A loop tyrosine sits beside a pair of leucines on the HxsD-like protein from Negativicutes, the target here. Together with a nearby helix, this loop forms much of the site for a 122-residue nanobody. Every structure and outcome below is computed, and no binding has been measured.

Target sequence: MNDSRDVKKSIMREYPQLLYPRSVIEQAVSDYAHICRIDLQTGPQVTICRFYDSRAPLQLTVQEFSNYLIELINKRGTSCLS

Starting binder: QVQLQESGGGLVQPGGSLTLSCAASGYTDGIVLMGWFRQAPGKENEGVAAINVRDGSTTYADSVKGRFTISRDNAKDTVYLRMNSLKPEDTAIYYCASVAENPRYGKGAEYWGQGTQVTVSS

Residues are numbered sequentially along each chain, without an antibody scheme. In the starting model, binder L33, F37, A50 and T59 lie against the target's P16, L18 and L19 patch, while binder V99 and E110 reach the tyrosine, Y20. Binder V32, R54, V99 and E101 meet the target helix around I70 and N74, and framework E46 and G47 meet target Q45. The starting binder is the first running best.

## Design 1: S57L

Binder S57, in CDR2, has no lasting contact with the target. If S57L is made, the binder is predicted to bind the target worse. The variant cannot be placed on the target with confidence, so no contacts explain the loss. Serine stays.

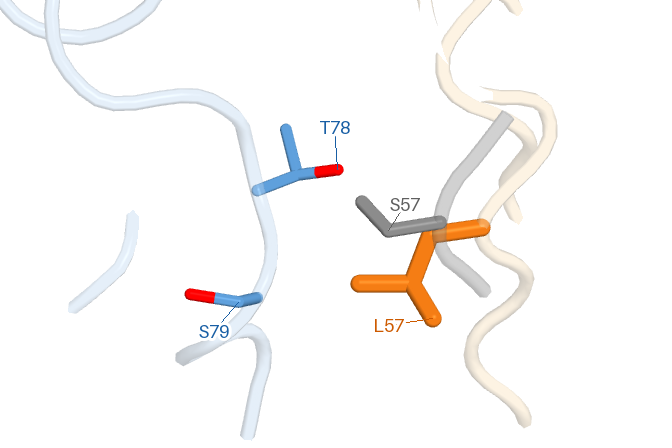
S57L near target T78 and S79, with the old side chain in gray, the new one in orange and target residues in blue. Each close-up shows one of several predicted models, with close polar atoms joined by dashes; the discussion ignores those that don't recur across predictions.

## Design 2: E110K

Binder E110, in CDR3, rests against target P16, L19 and Y20 and hydrogen-bonds to Y20. E110K likely makes the binder looser than the running best, by prediction. No reliable pose emerges. Lysine reverses the charge and cannot accept a hydrogen bond from the tyrosine hydroxyl, which may account for the loss. Glutamate stays.

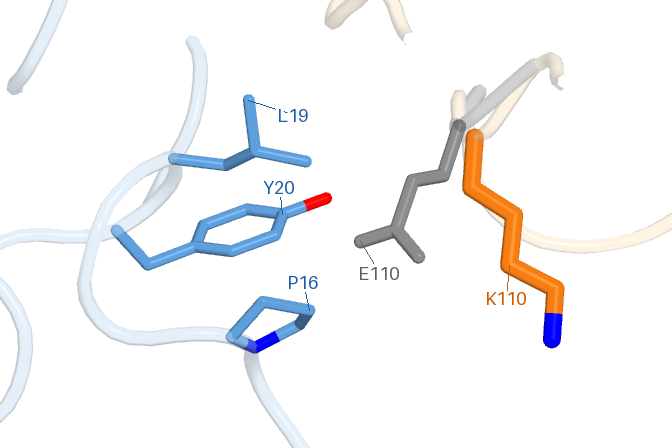
E110K with target P16, L19 and Y20, the variant laid onto the earlier design's pose.

## Design 3: N52R

Binder N52, in CDR2, only grazes target I73 and G77. For this binder, N52R is predicted to help binding, and it enters the running best.

The arginine hydrogen-bonds to the backbone of target I73 and R76 and lies against R76. Binder R54 also gains a hydrogen bond to the backbone of target N74. The end of a helix typically leaves carbonyl oxygens unpaired, and a long, positively charged donor probably reaches them where asparagine falls short.

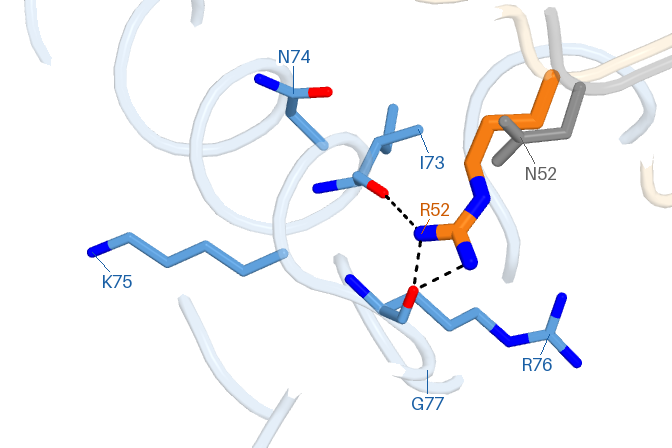
N52R beside target I73, N74, K75, R76 and G77.

## Design 4: A50I/T59M

Binder A50 and T59, both in CDR2, sit against target L18. In the A50I/T59M variant, the predicted bond with the target is much weaker than in the running best. The binder's placement is uncertain. Larger side chains may crowd the target leucine, but this design cannot separate the two substitutions. Neither is kept.

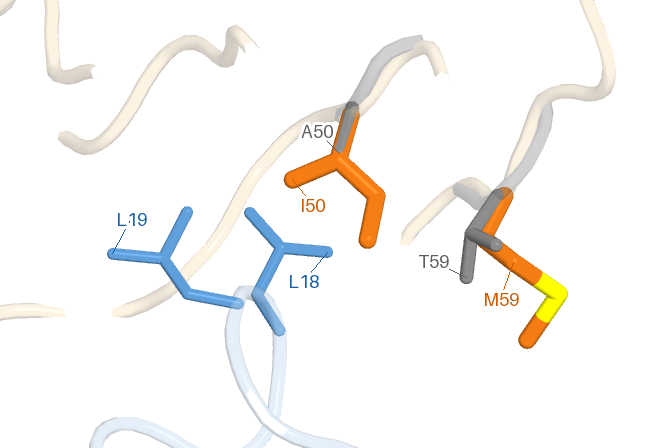
A50I/T59M with target L18 and L19, the variant laid onto the earlier design's pose.

## Design 5: D55E/E110Q

Binder D55, in CDR2, makes no consistent target contact, while E110 now touches target L19 and Y20 and still hydrogen-bonds to Y20. If D55E/E110Q is made, the binder is expected to bind far worse. There is no trustworthy pose to inspect. Glutamine keeps roughly the shape of glutamate but is a weaker, uncharged acceptor. That is a plausible cause, although D55E may contribute. Both are dropped.

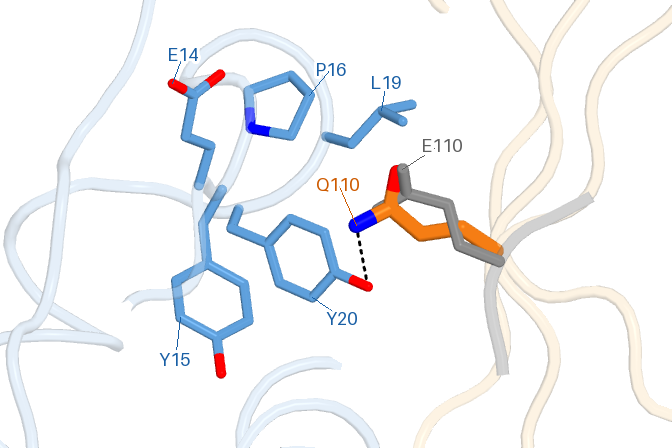
E110Q among target E14, Y15, P16, L19 and Y20.

## Design 6: V32I/E110M

Binder V32, in CDR1, leans on I73 and N74 of the target helix, and binder E110 contacts target L19 and Y20. V32I/E110M is predicted to give a much looser binder than the running best. The model settles on no dependable arrangement. Methionine would give up the carboxylate's hydrogen bond to the tyrosine, and isoleucine might crowd the helix. Either could be responsible, and the running best stands.

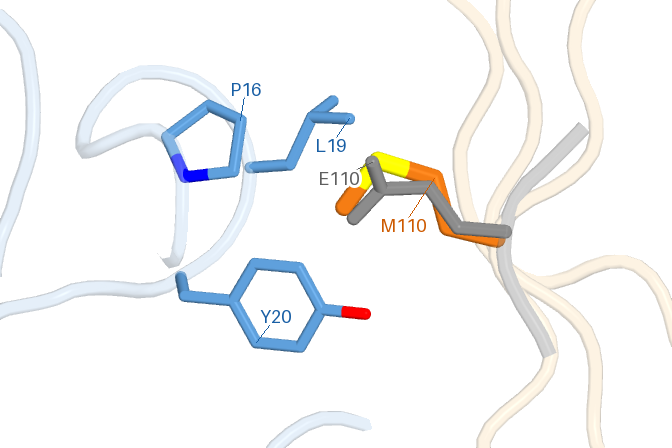
E110M beside target P16, L19 and Y20.

## Design 7: A109F/E110L

Binder A109, in CDR3, brushes target I70, and its neighbour E110 meets target L19 and Y20. For this binder, A109F/E110L greatly hinders predicted binding. The new contacts cannot be read with confidence. A leucine side chain cannot hydrogen-bond to the tyrosine, and the phenyl ring may lack room, but their shares of the loss are unknown. Neither carries forward.

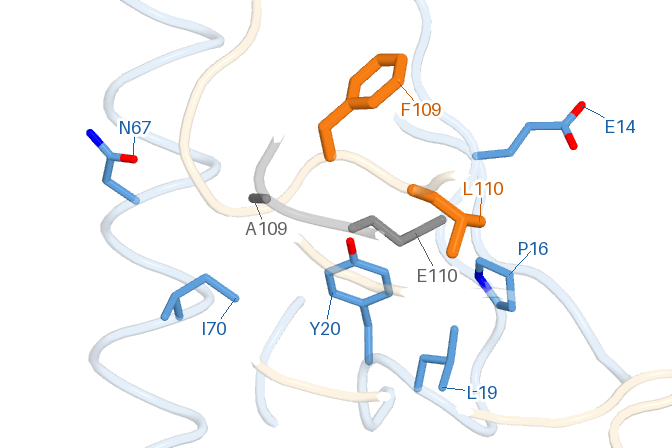
A109F/E110L with target P16, L19, Y20, N67 and I70.

## Design 8: E101L

Binder E101, in CDR3, lies against target I70 in the running best. In the E101L variant, the modelled bond with the target is stronger, and the substitution joins N52R.

Leucine keeps the contact with target I70 and spreads onto E71 and N74. A branched hydrocarbon probably covers this helix face better than a carboxylate, which is costly to bury. Removing a negative charge near target E71 may also help.

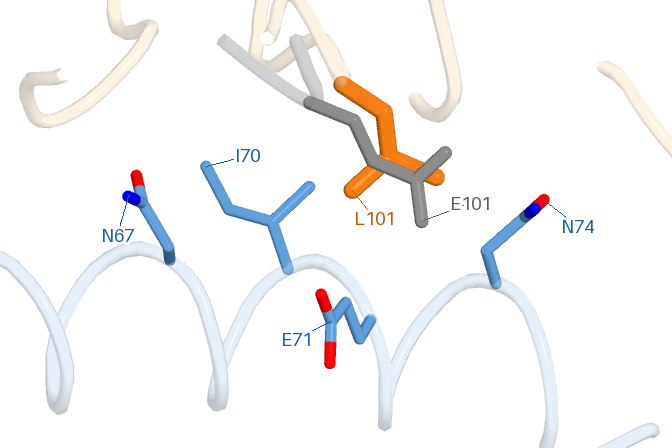
E101L against target N67, I70, E71 and N74.

## Design 9: L101S

Binder L101 covers target I70, E71 and N74. If L101S is made, the binder is predicted to bind worse. Serine only skims target I70 and E71. Since it is also uncharged, the loss suggests that leucine contributes through its size and nonpolar surface, beyond simply replacing an acid. Leucine stays.

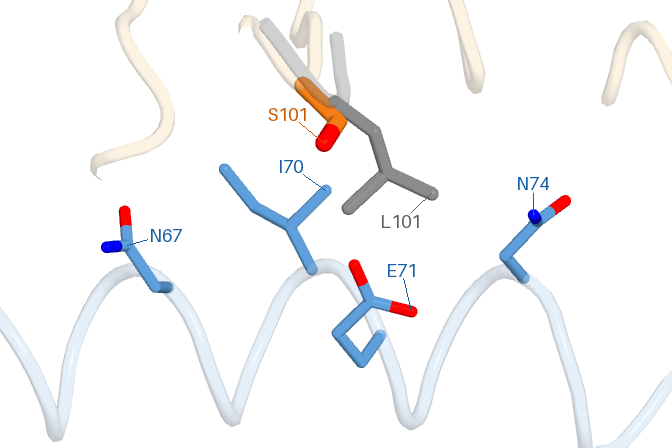
L101S against target N67, I70, E71 and N74.

## Design 10: R54L/L101V

Binder R54, in CDR2, hydrogen-bonds to the backbone of target N74 and K75, while binder L101 rests on target I70, E71 and N74. R54L/L101V is computed to make the binder far looser than the running best.

Binder L54 finds no stable contact, and V101 touches target I70 and N74 but misses E71. Binder V32 also loses target I70, and binder V99 loses target Y20. Losing the arginine's hydrogen bonds is a likely cause, though the shorter valine may share the blame. Both are dropped.

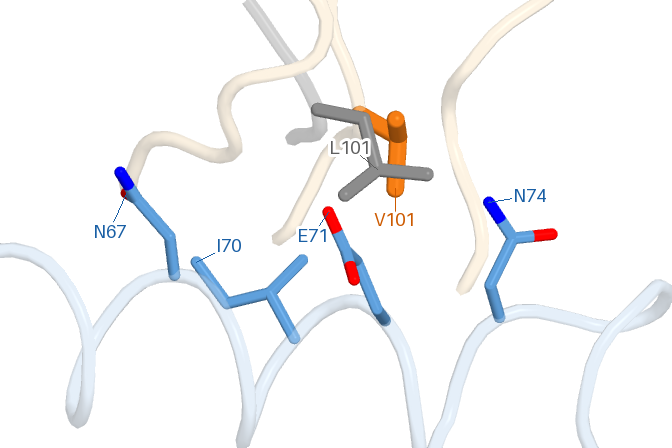
L101V beside target N67, I70, E71 and N74.

## Design 11: A50I

Binder A50, whose methyl group meets target L18, now changes alone. For this binder, A50I strongly hinders binding in the model.

Isoleucine still touches target L18, but binder V99 loses target Y20 and binder E110 no longer packs against target L19. The added bulk probably pushes the target loop out of its seat. This substitution could therefore suffice to explain design 4, leaving the effect of T59M unknown. Alanine stays.

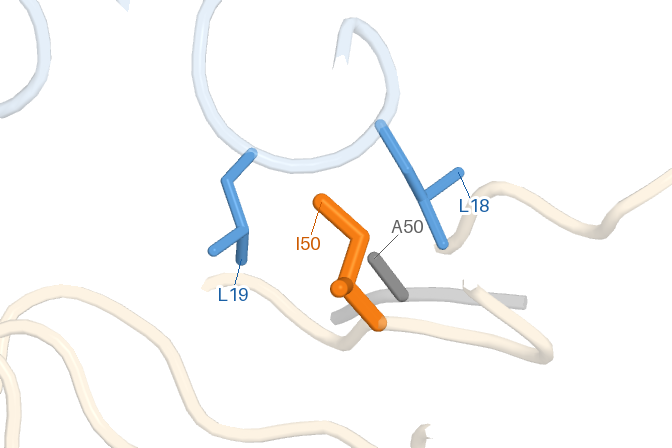
A50I beside target L18 and L19.

## Design 12: S57L/Y105S

Binder S57 now lightly touches target T78, and binder Y105, in CDR3, has no regular partner on the target. In the S57L/Y105S variant, the bond with the target is predicted to be stronger than in the running best. Both substitutions carry forward.

The leucine settles against target T78 and L81. Binder L101 gains target N67, while binder T59 loses target L18. S57L alone was unfavourable in design 1, so either the intervening substitutions have changed its surroundings or Y105S supplies the gain, or both. Neither can be credited alone.

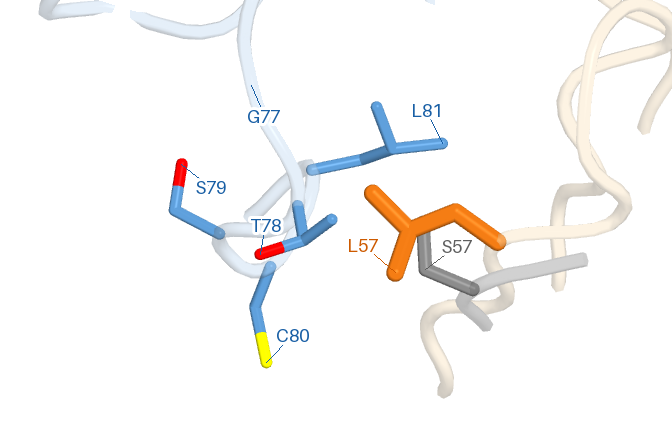
S57L with target G77, T78, S79, C80 and L81.

## Design 13: G106Q

Binder G106, in CDR3, makes marginal contact with target N67. If G106Q is made, the binder is expected to bind about equally well. The glutamine forms a backbone hydrogen bond to target N67, which may do little more than replace a bond to water. The running best keeps glycine.

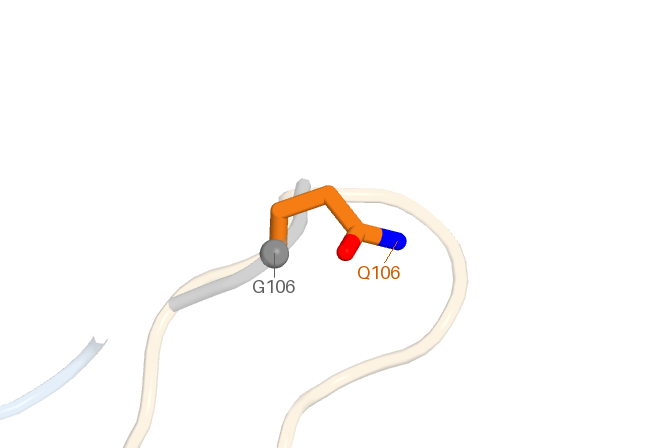
G106Q, with no target residue close enough to be drawn.

## Design 14: L57N

Binder L57 lies against target T78 and L81. L57N likely leaves the binder neither tighter nor looser than the running best, according to the model. Asparagine retains target T78 and lets go of L81. This suggests that a hydrophobic side chain is not essential here and that the L81 contact adds little. Leucine stays.

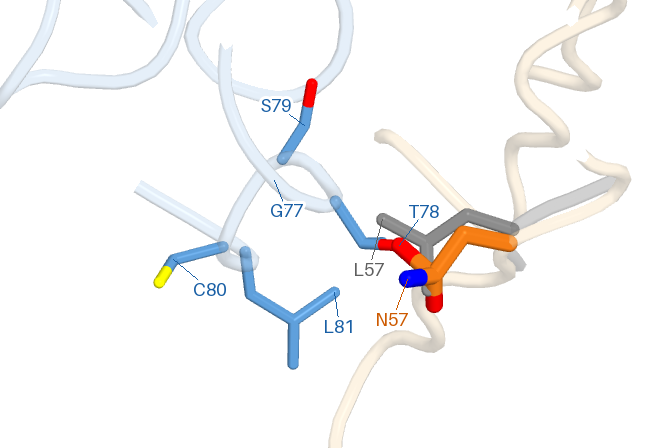
L57N with target G77, T78, S79, C80 and L81.

## Design 15: K107Y

Binder K107, in CDR3, rests on Q63 of the target helix. For this binder, K107Y is predicted to hinder binding. Tyrosine touches the same residue, so the contacts do not explain the loss. Lysine's charge or flexibility may matter, and it is retained.

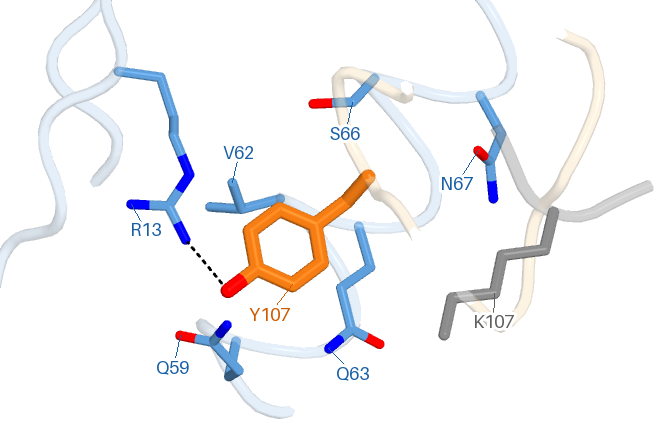
K107Y near target R13, Q59, V62, Q63, S66 and N67, the old binder laid onto the new pose.

## Design 16: A109G

Binder A109 has only glancing contact with target I70. In the A109G variant, the computed bond with the target is stronger than in the running best, and the substitution is kept. Glycine touches target I70 just as faintly, so direct contacts offer no explanation. Its backbone freedom might let CDR3 sit more comfortably.

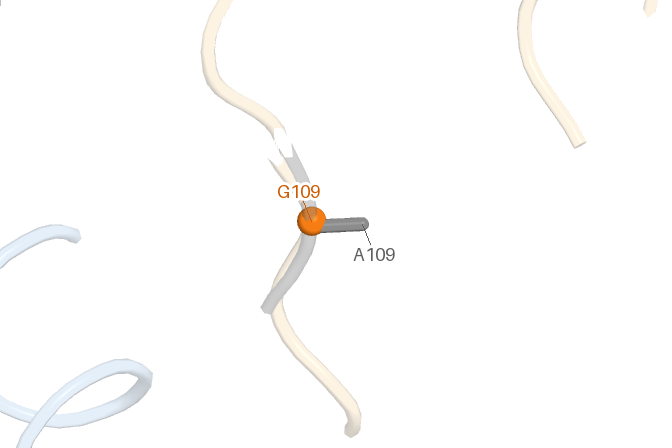
A109G, with no target residue near enough to be drawn.

## Design 17: R52N

Binder R52 hydrogen-bonds to the backbone of target I73 and R76. If R52N is made, restoring the starting residue, the binder is predicted to bind far worse.

Asparagine again scarcely reaches target I73 and G77. Binder L101 gains target N74, but binder V32 loses target I70, binder L57 loses target T78, and binder R54 loses its bond to the backbone of target R76. Together with design 3, this suggests that the arginine both grips the helix end and positions its neighbours. It stays.

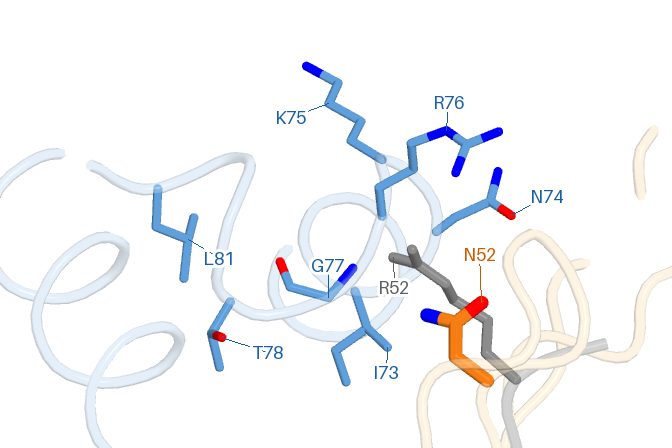
R52N beside target I73 through T78 and L81.

## Design 18: L33Y/G106S

Binder L33, in CDR1, sits against target L19, and binder G106 grazes target N67. L33Y/G106S is expected to make a much looser binder than the running best.

The tyrosine leaves target L19, lies on I73 and hydrogen-bonds to S79, while the serine brushes target R13 and Q59. Binder L57 and T59 pick up target S79 and L81, respectively, but binder E44, L101 and E110 lose target Q45, N67 and L19. Such scattered changes suggest a shift of the whole binder, perhaps forced by the larger ring, though neither substitution is isolated. Both are dropped.

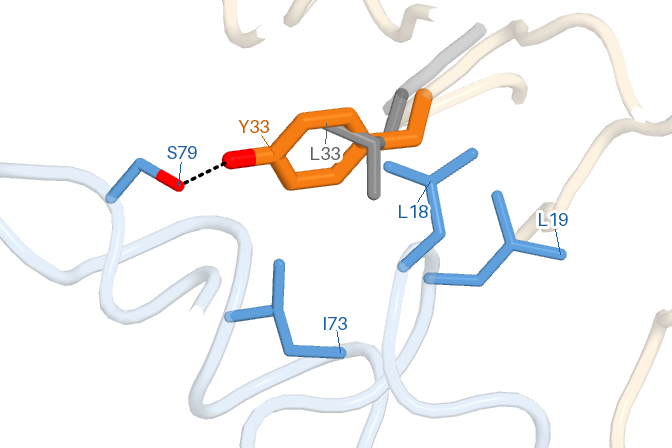
L33Y among target L18, L19, I73 and S79.

## The overall best

Design 16 is the best of the series. It carries N52R/S57L/E101L/Y105S/A109G and is predicted to bind far better than the start, with a confidently modelled interface.

Final binder: QVQLQESGGGLVQPGGSLTLSCAASGYTDGIVLMGWFRQAPGKENEGVAAIRVRDGLTTYADSVKGRFTISRDNAKDTVYLRMNSLKPEDTAIYYCASVALNPRSGKGGEYWGQGTQVTVSS

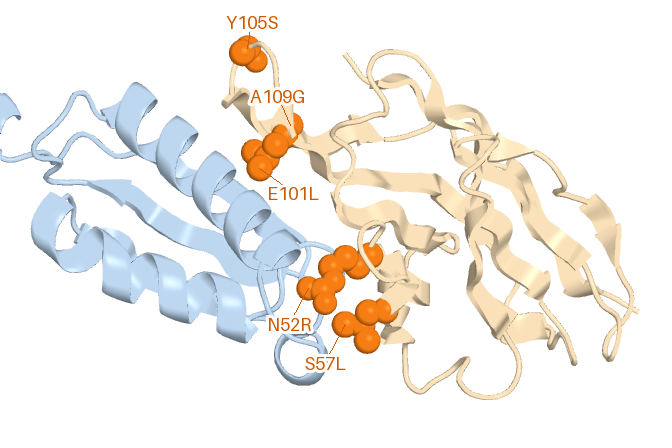
The whole final complex, with the target in pale blue, the binder in pale orange and the side chains that differ from the start as orange spheres.

## What this target wants from a binder

At the end of the target helix, the predictions favour long, positively charged hydrogen-bond donors. Binder R52 binds the backbone of target I73 and R76, and binder R54 that of N74 and R76. The case for R52 is the clearest, since it is tested alone in both directions.

Along the helix face around target I70, they favour nonpolar cover from binder V32, V99 and L101, with leucine preferred to glutamate or serine at 101. Nearby in CDR3, binder G108 makes a backbone hydrogen bond to target N67, glycine is preferred to alanine at 109, and lysine to tyrosine at 107.

At the target's L18, L19 and Y20 loop, the favoured arrangement is a small alanine at binder position 50, packing from binder L33, F37 and T59, and a glutamate at 110 to accept the tyrosine's hydrogen bond. Every design lacking that glutamate fares worse, although only E110K tests it alone. Binder framework residues E44, E46 and G47 complete the interface at target Q45.

Binder position 57 tolerates leucine or asparagine, and 106 glycine or glutamine. The predictions argue against bulk at 50, short polar side chains at 52 or 101, and lysine at 110. Less firmly, because the evidence comes from paired substitutions, they also argue against tyrosine at 33 and against giving up the arginine at 54.